An exposed proline, a small patch of leucines and a scattering of arginines and acids make an awkward surface to bind. The nonpolar parts need covering, while any charged group or backbone atom that loses its water needs a new partner. That was the problem posed by this site on a quercetin dioxygenase-like cupin family protein from Granulicella. All structures and binding outcomes here came from computation, and none was measured.

The target sequence: MSSSTAHHTSWAELPVEQLDSLLTRQFVTGSQVMLARLELKKGSTGPRHVHPNEQISYLAVGAMRFSIGEEGSAEERIVRAGDVLVIPGNLPHTAEAIEDTVIFDIFAPPRTEWLGRNNG

The starting design, a 63-residue minibinder: SISMEDEERLRELLFQIGEAMKKGEYIKAQELLKQFDEVAEGVEVPEELEKEYDAFFNYLNRF

Predicted complex (target, then binder):
């Protein structure tokens, strides 16, 4: 996104990626930040991972159990609707939906791996 | 095209990724994906290896 023009869209118009039977992902990106919307059915989880992007998660509906830090020494916390979680870049983490959940994630810089393997 | 050496290295990396995944060593699996990318740069990767890589890549980068 390199335009100096504002872009207006909606979640209804954005592509929905069905990542598995329990998880969908949508996102929109600018040049500096990315906003993602994930819908998770209860039990949905993913592998612990790390990325350089700083992440701010706003949980809109439901609840998730986050595991933050390296395997074996991670802190767990329950994040519920209305809560906001900031995860610094390069801090490993994973999460599991303990209820049906809608969560919004902000990444700075954008997650370029979601835009294609070679970005080009 | 791909050299025999590069193809063998890519196959070894995919095996190592799979083993890391079985052990729950997902950060290690992520690092191995990056090594795959380095070897595969500018190389015509066989379709079967590409499919296996894509499956690992999509799972490990879903969040």
């Amino acid at each position: 996104m390199s335009s100096s023009t504002a872009h207006h869209t909606s979640w209804a118009e954005l592509p929905v990626e069905q990542l598995d039977s329990l998880l969908t992902r949508q996102f929109v990106t600018g040049s500096q930040v990315m906003l993602a919307r994930l819908e998770l059915k209860k039990g949905s989880t993913g592998p612990r991972h790390v990325h350089p992007n700083e992440q701010i998660s706003y949980l809109a509906v439901g609840a998730m159990r986050f595991s933050i830090g390296e395997e074996g020494s991670a802190e767990e916390r329950i994040v519920r609707a209305g809560d906001v979680l900031v995860i610094p870049g390069n801090l490993p983490h994973t999460a599991e939906a303990i209820e049906d959940t809608v969560i919004f994630d902000i990444f700075a810089p954008p997650r370029t791996e979601w835009l294609g393997r070679n970005n080009g | 095209s791909i050299s025999m050496e590069d193809e063998e290295r890519l196959r070894e990396l995919l095996f190592q990724i799979g083993e890391a995944m079985k052990k729950g060593e997902y950060i290690k699996a992520q690092e191995l994906l990056k090594q795959f990318d380095e070897v595969a740069e500018g190389v015509e990767v066989p379709e079967e290896l590409e499919k296996e890589y894509d499956a690992f890549f999509n799972y490990l980068n879903r969040f």

From its second helix, the binder laid Y26, I27 and Q30 against the target loop running from P47 to V50. Its third helix faced the target's E113 and R117, and its tail, R62 and F63, reached the leucine patch. Each mutant was compared with the baseline, the best design up to that point.

The first mutant combined E50D and L60F in the third helix and gave a predicted loss. The binder's E50 had formed a salt bridge with the target's R117, which the shorter aspartate did not keep. F60 rested on the target's P47 as leucine had, so the missing ion pair was the more visible cost.

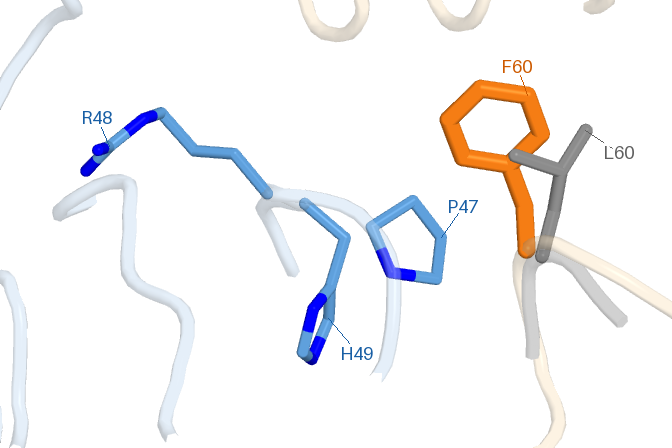
L60F near target P47, R48 and H49, with the old side chain in gray, the new one in orange and target residues in blue. Only one of the repeated predictions is pictured each time, with dashes for its possible hydrogen bonds; the text goes by what most predictions agree on, which may be fewer bonds.

E50Q, Y53W and N61P, all in the third helix, brought a large predicted loss, and the binder could not be placed reliably. E50 and Y53 had both engaged the target's R117, and the backbone of N61 had hydrogen-bonded to target R25 and W114. Proline lacks an amide hydrogen and restricts the backbone, which could have upset that arrangement.

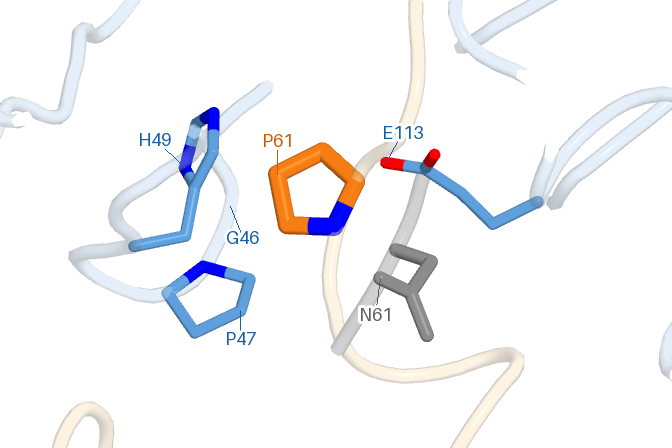
N61P laid onto the baseline pose, with target G46, P47, H49 and E113.

With E41A, Y53F and F63M came a predicted gain, and this mutant became the baseline. Position 41, in a loop, had no lasting contact either way, and F53 still lay against the target's R117. At the tail, methionine kept the backbone hydrogen bonds to target H49 and R111 and touched L23 and L38, but gave up phenylalanine's packing with L40, T45, G46 and H49. The contacts alone did not explain the improvement.

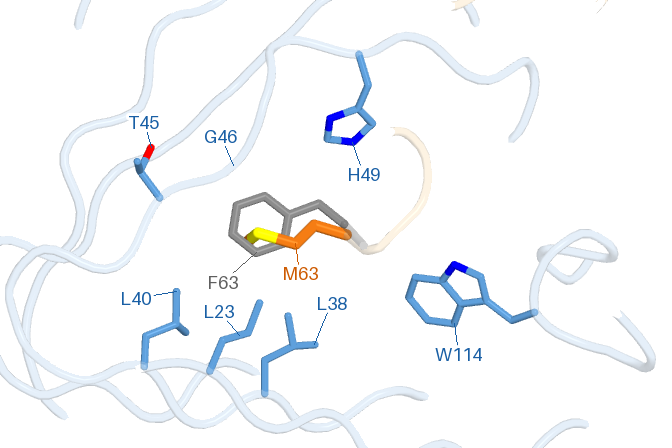
F63M among target L23, L38, L40, T45, G46, H49 and W114.

Y26H, E50R and L60R together produced a large predicted loss, with no dependable binding pose. Y26 and L60 had both covered the target's P47, whose ring offers only nonpolar surface. E50 had no stable partner in this baseline, but adding two arginines near an arginine-rich site may have caused repulsion.

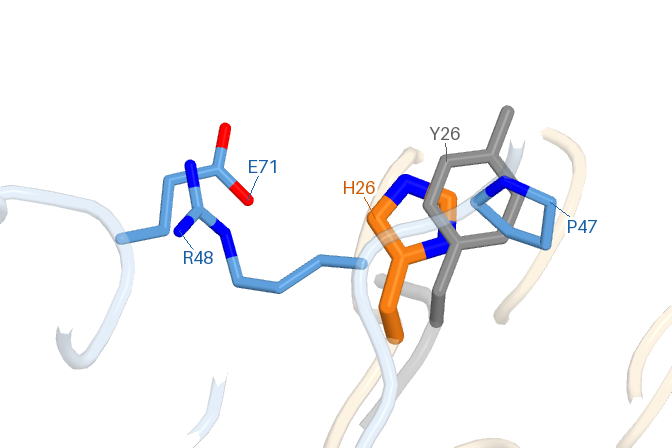
Y26H laid onto the baseline pose, near target P47, R48 and E71.

Pairing Y26R with F53Y also ended in a large predicted loss and an uncertain placement. F53Y merely restored the starting residue opposite the target's R117, so suspicion fell on Y26R. It replaced a ring lying on target P47 with a positive charge close to R48.

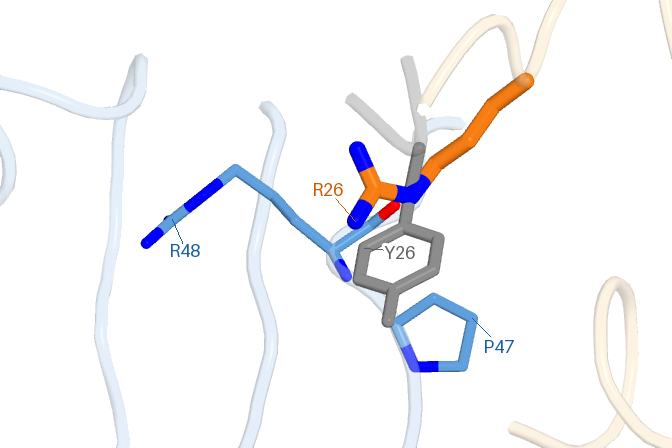
Y26R beside target P47 and R48.

For F53D and F57M, the prediction was a large loss, again without a trustworthy pose. Both rings on the third helix had leaned on the target's R117, and F57 also on E113. Aspartate can pair with arginine in principle, but this combination apparently could not replace the broad surfaces it removed.

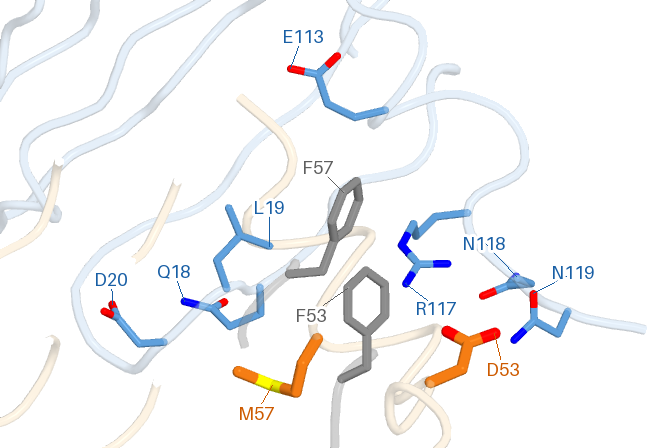
F53D and F57M laid onto the baseline pose, with target residues including D20, E113 and R117.

Q30Y, F57R and M63Q led to a large predicted loss, leaving the complex poorly defined. The binder's Q30 had hydrogen-bonded to the backbone of target V50, F57 had lain against E113 and R117, and M63 had met the leucines. With all three regions disturbed, no single cause could be assigned, though a polar amide is an unlikely match for leucine.

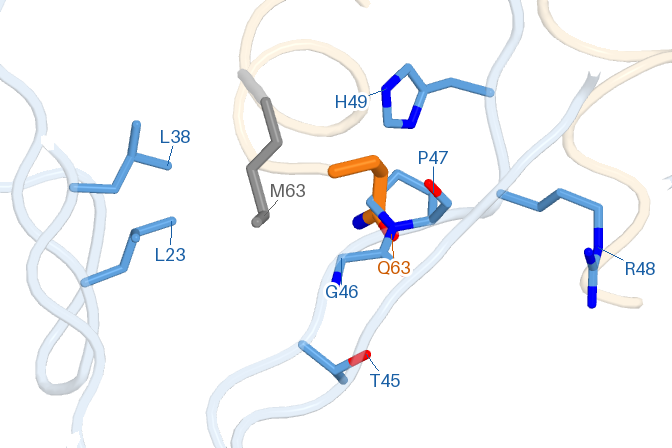
M63Q laid onto the baseline pose, near target L23, L38 and the T45 to H49 loop.

Y26F, D54K and F57Y left predicted binding essentially unchanged, and the baseline stayed. F26 covered the target's P47 without the tyrosine hydroxyl. In the third helix, K54 lost aspartate's salt bridge to R117, while Y57 touched E113 but no longer R117. Those contacts with R117 seemed dispensable, unless another change compensated.

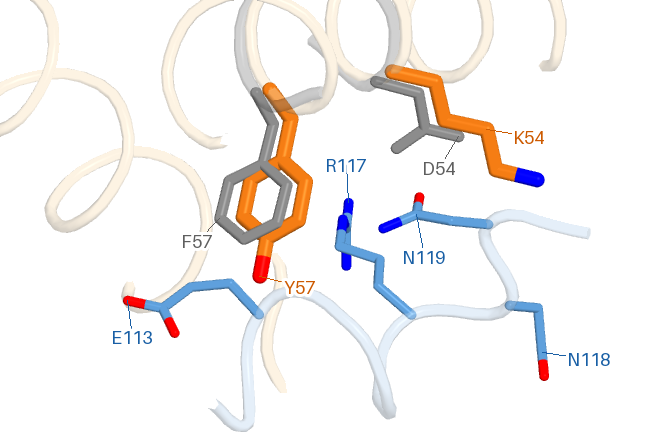
F57Y and D54K near target E113, R117, N118 and N119.

A predicted loss followed from G24A, Q30G and R62I. The loop residue at 24 had only grazed the target's E71, but glycine at 30 gave up the contact with H49 and the hydrogen bond to V50. I62 still met target L19 and L23, yet lost arginine's salt bridge to D20 and the hydrogen bonds with R25 and T45. The lost polar pairings at 30 and 62 offered a plausible explanation.

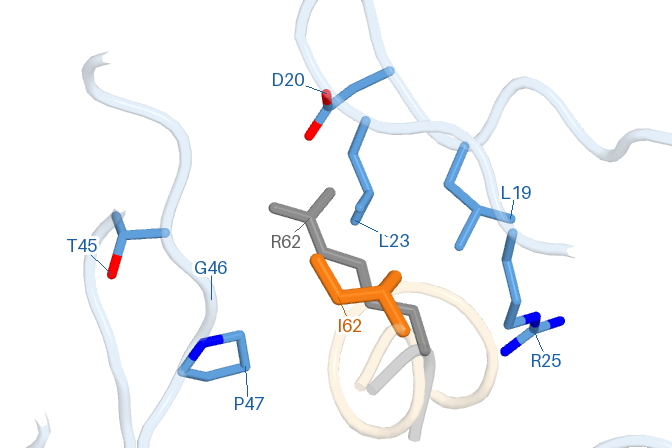
R62I with target L19, D20, L23, R25, T45, G46 and P47.

The mutant carrying Y26D, Y59V and L60T showed a predicted loss. All three binder positions bordered the target's P47. D26 kept that contact and added R48, including a hydrogen bond to its backbone, and V59 still reached P47, but T60 only brushed it. Shrinking all three side chains may have left the proline too thinly covered.

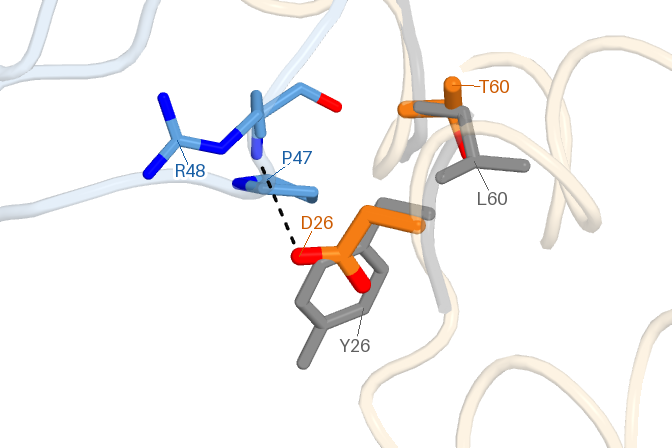
Y26D and L60T beside target P47 and R48.

Q30F, F53Y and N61M amounted to a predicted loss. F30 lay against the target's V50, but its ring could not make glutamine's hydrogen bond to that backbone, a likely cost. Y53 scarcely reached R117. M61 kept the contact with E113 and the backbone bond to W114, adding another to R111, so this position evidently worked largely through its main chain.

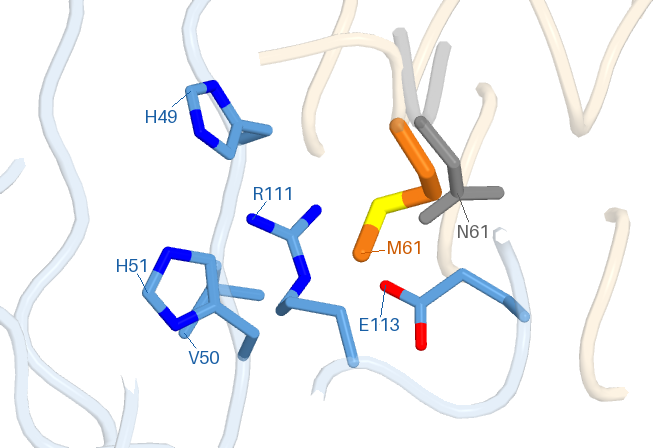
N61M near target H49, V50, H51, R111 and E113.

D37N, A55K and F57N yielded a predicted gain and were carried forward. In the second helix, N37 hydrogen-bonded to the target's R117 where aspartate had made no lasting contact, and the binder's F36 and A40 now flanked that arginine as F53 let go. N57 traded aromatic packing for a hydrogen bond to the backbone of target E113, while K55 had no partner. The new arrangement perhaps outweighed the packing lost between L60 and target P47 and between M63 and target L23.

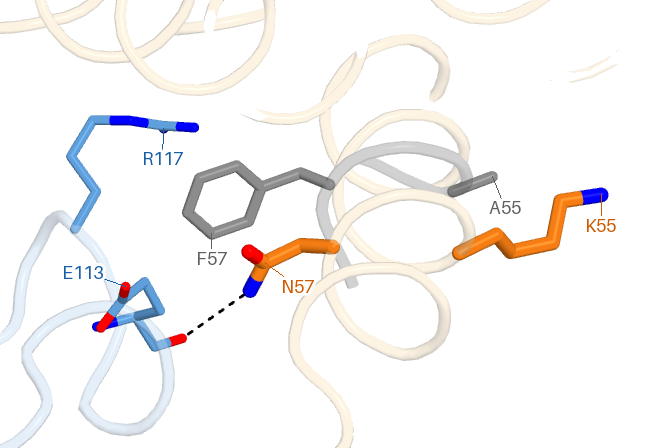
F57N and A55K with target E113 and R117.

Y26P and A29G, both in the second helix, gave a predicted gain and formed the new baseline. P26 lay against the target's R48 as well as P47, and the binder's I27 now reached P92, although M63 lost L38. Position 29 had no persistent contact before or after. Proline is often comfortable at the start of a helix, and its compact ring may have let this one sit closer, though the effect of G29 could not be separated out.

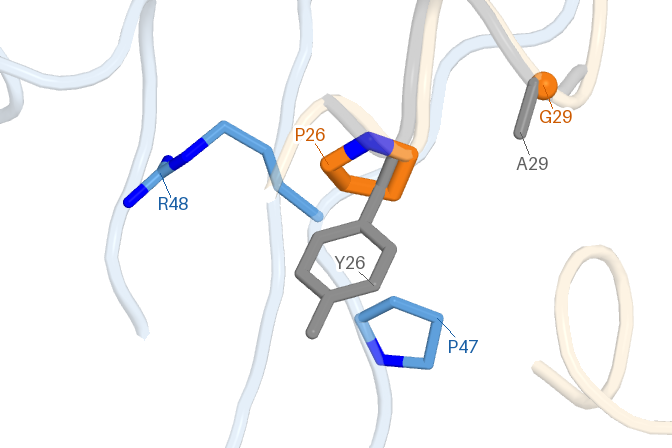
Y26P and A29G near target P47 and R48.

Combining P26D, V45D and Y59N caused a large predicted loss, and no convincing pose emerged. P26 and Y59 had both covered the target's P47, while the loop residue V45 had only skimmed R117. Aspartate at 26 had made contacts in an earlier mutant, so removing both rings together may have been the greater problem.

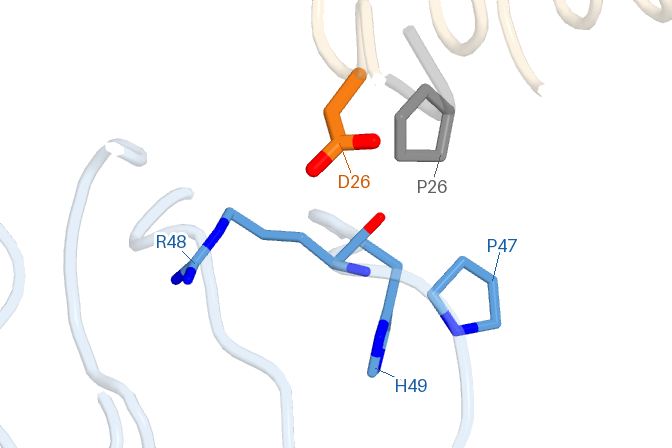
P26D laid onto the baseline pose, with target P47, R48 and H49.

L60F with N61K registered a large predicted loss. F60 was as marginal a contact as leucine had been, while K61 formed a salt bridge with the target's E113 and a hydrogen bond to the backbone of V50. However, position 61 lost its backbone bond to R25, I27 left target R48 and P92, and R62 left P47. The lysine's new pairings may have come at the price of the surrounding fit.

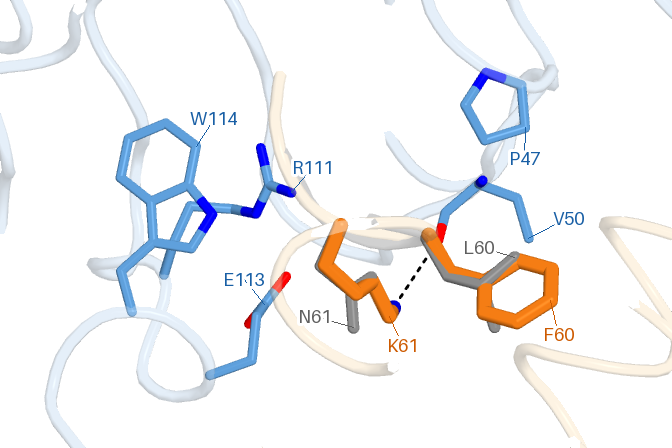
N61K and L60F with target P47, V50, R111, E113 and W114.

I27K, Q30I and Y59F resulted in a large predicted loss. The binder's I27 had nestled among target R48, H49, V50 and P92; lysine kept only V50 and formed a salt bridge with E70. I30 touched H49 but could not hydrogen-bond to V50, while F59 stayed on P47. The new ion pair was apparently poor compensation for the second helix's loosened hold.

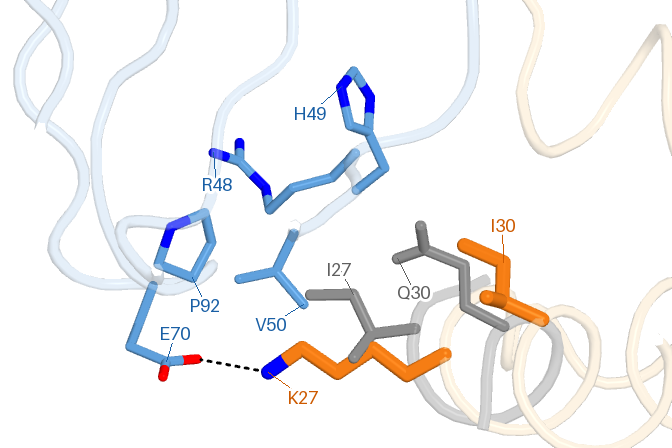
I27K and Q30I near target R48, H49, V50, E70 and P92.

Predicted binding held about level with L60F and R62F, so neither was kept. F60 again made only glancing contact. In the tail, F62 gave up the salt bridge to the target's D20 but spread across L23, T45, G46, P47 and H49 and kept the backbone bond to R25. Broad aromatic packing could seemingly stand in for the charge. This result also suggested that N61K had driven the loss when it accompanied L60F.

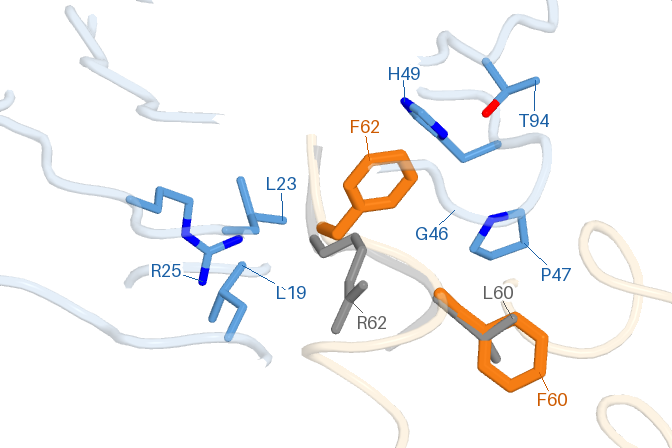
R62F and L60F with target L19, L23, R25, G46, P47, H49 and T94.

I27L, F36I and N61H came out as a predicted loss. L27 kept most of isoleucine's neighbors but lost the target's R48, and H61 preserved asparagine's contacts. I36 no longer reached R117, which also lost the hydrogen bond from N37 and instead met the binder's F53 and the backbone of A40 and V43. Even these modest shape changes in the second helix may have mattered.

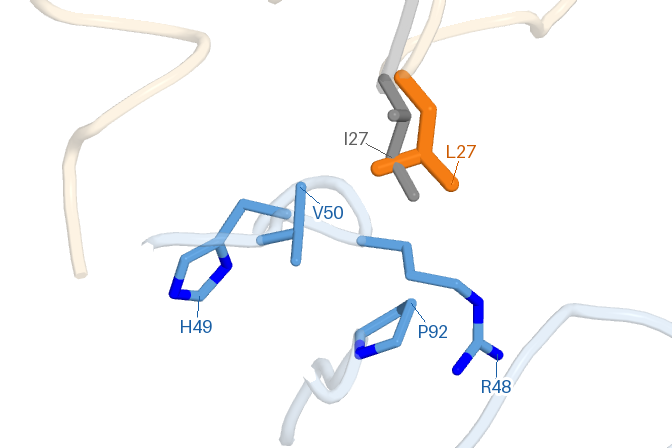
I27L among target R48, H49, V50 and P92.

I27W and F36D produced a large predicted loss. Tryptophan lost the whole cluster of target residues around I27 and only grazed E71, suggesting it was too bulky for that niche. D36 exchanged packing against R117 for a salt bridge, which did not rescue the mutant.

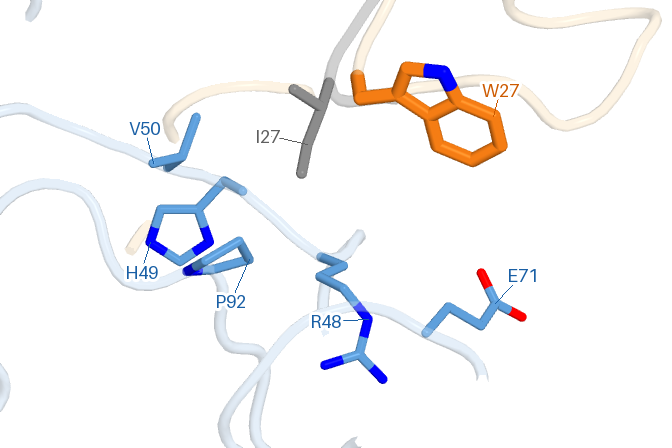
I27W with target R48, H49, V50, E71 and P92.

The best design overall was the baseline established by Y26P and A29G, which also carried D37N, E41A, Y53F, A55K, F57N and F63M. It showed a large predicted gain over the start and a confidently modelled interface.

Its sequence: SISMEDEERLRELLFQIGEAMKKGEPIKGQELLKQFNEVAAGVEVPEELEKEFDKFNNYLNRM

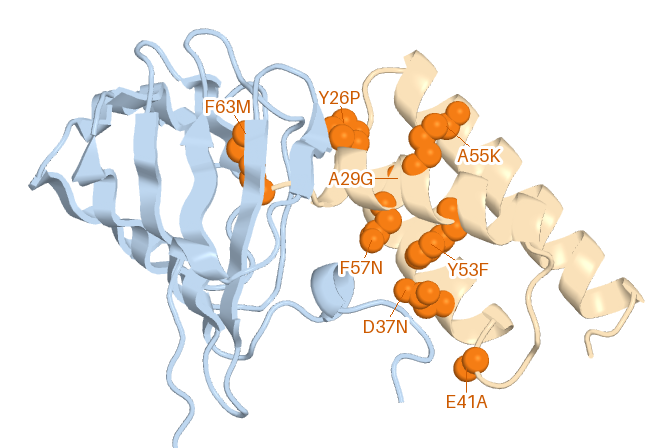
The whole final complex, with the target in pale blue, the binder in pale orange and side chains that differ from the start as orange spheres.

Because substitutions always came in groups, the lessons were patterns more than single-residue rules. Against the target's P47 to V50 loop, the predictions favored a ring at binder position 26, proline in the best design, with an aromatic at 59 helping to cover P47. They favored isoleucine at 27 and a glutamine at 30 that could hydrogen-bond to the backbone of V50. Around the target's R117 and E113, they favored a mixed surface: F36 and A40 for packing, neutral amides at 37 and 57, and E50 as a charge partner.

At the binder's end, the predictions favored keeping the backbone of positions 61 to 63 bonded to target R25, W114, H49 and R111, with asparagine at 61, arginine or a broad aromatic at 62 and methionine at 63. They disfavored proline or lysine at 61, charge or bulk at 27, and stripping the nonpolar cover from P47. Mutants that bought a new salt bridge at the expense of close packing fared poorly in predicted binding.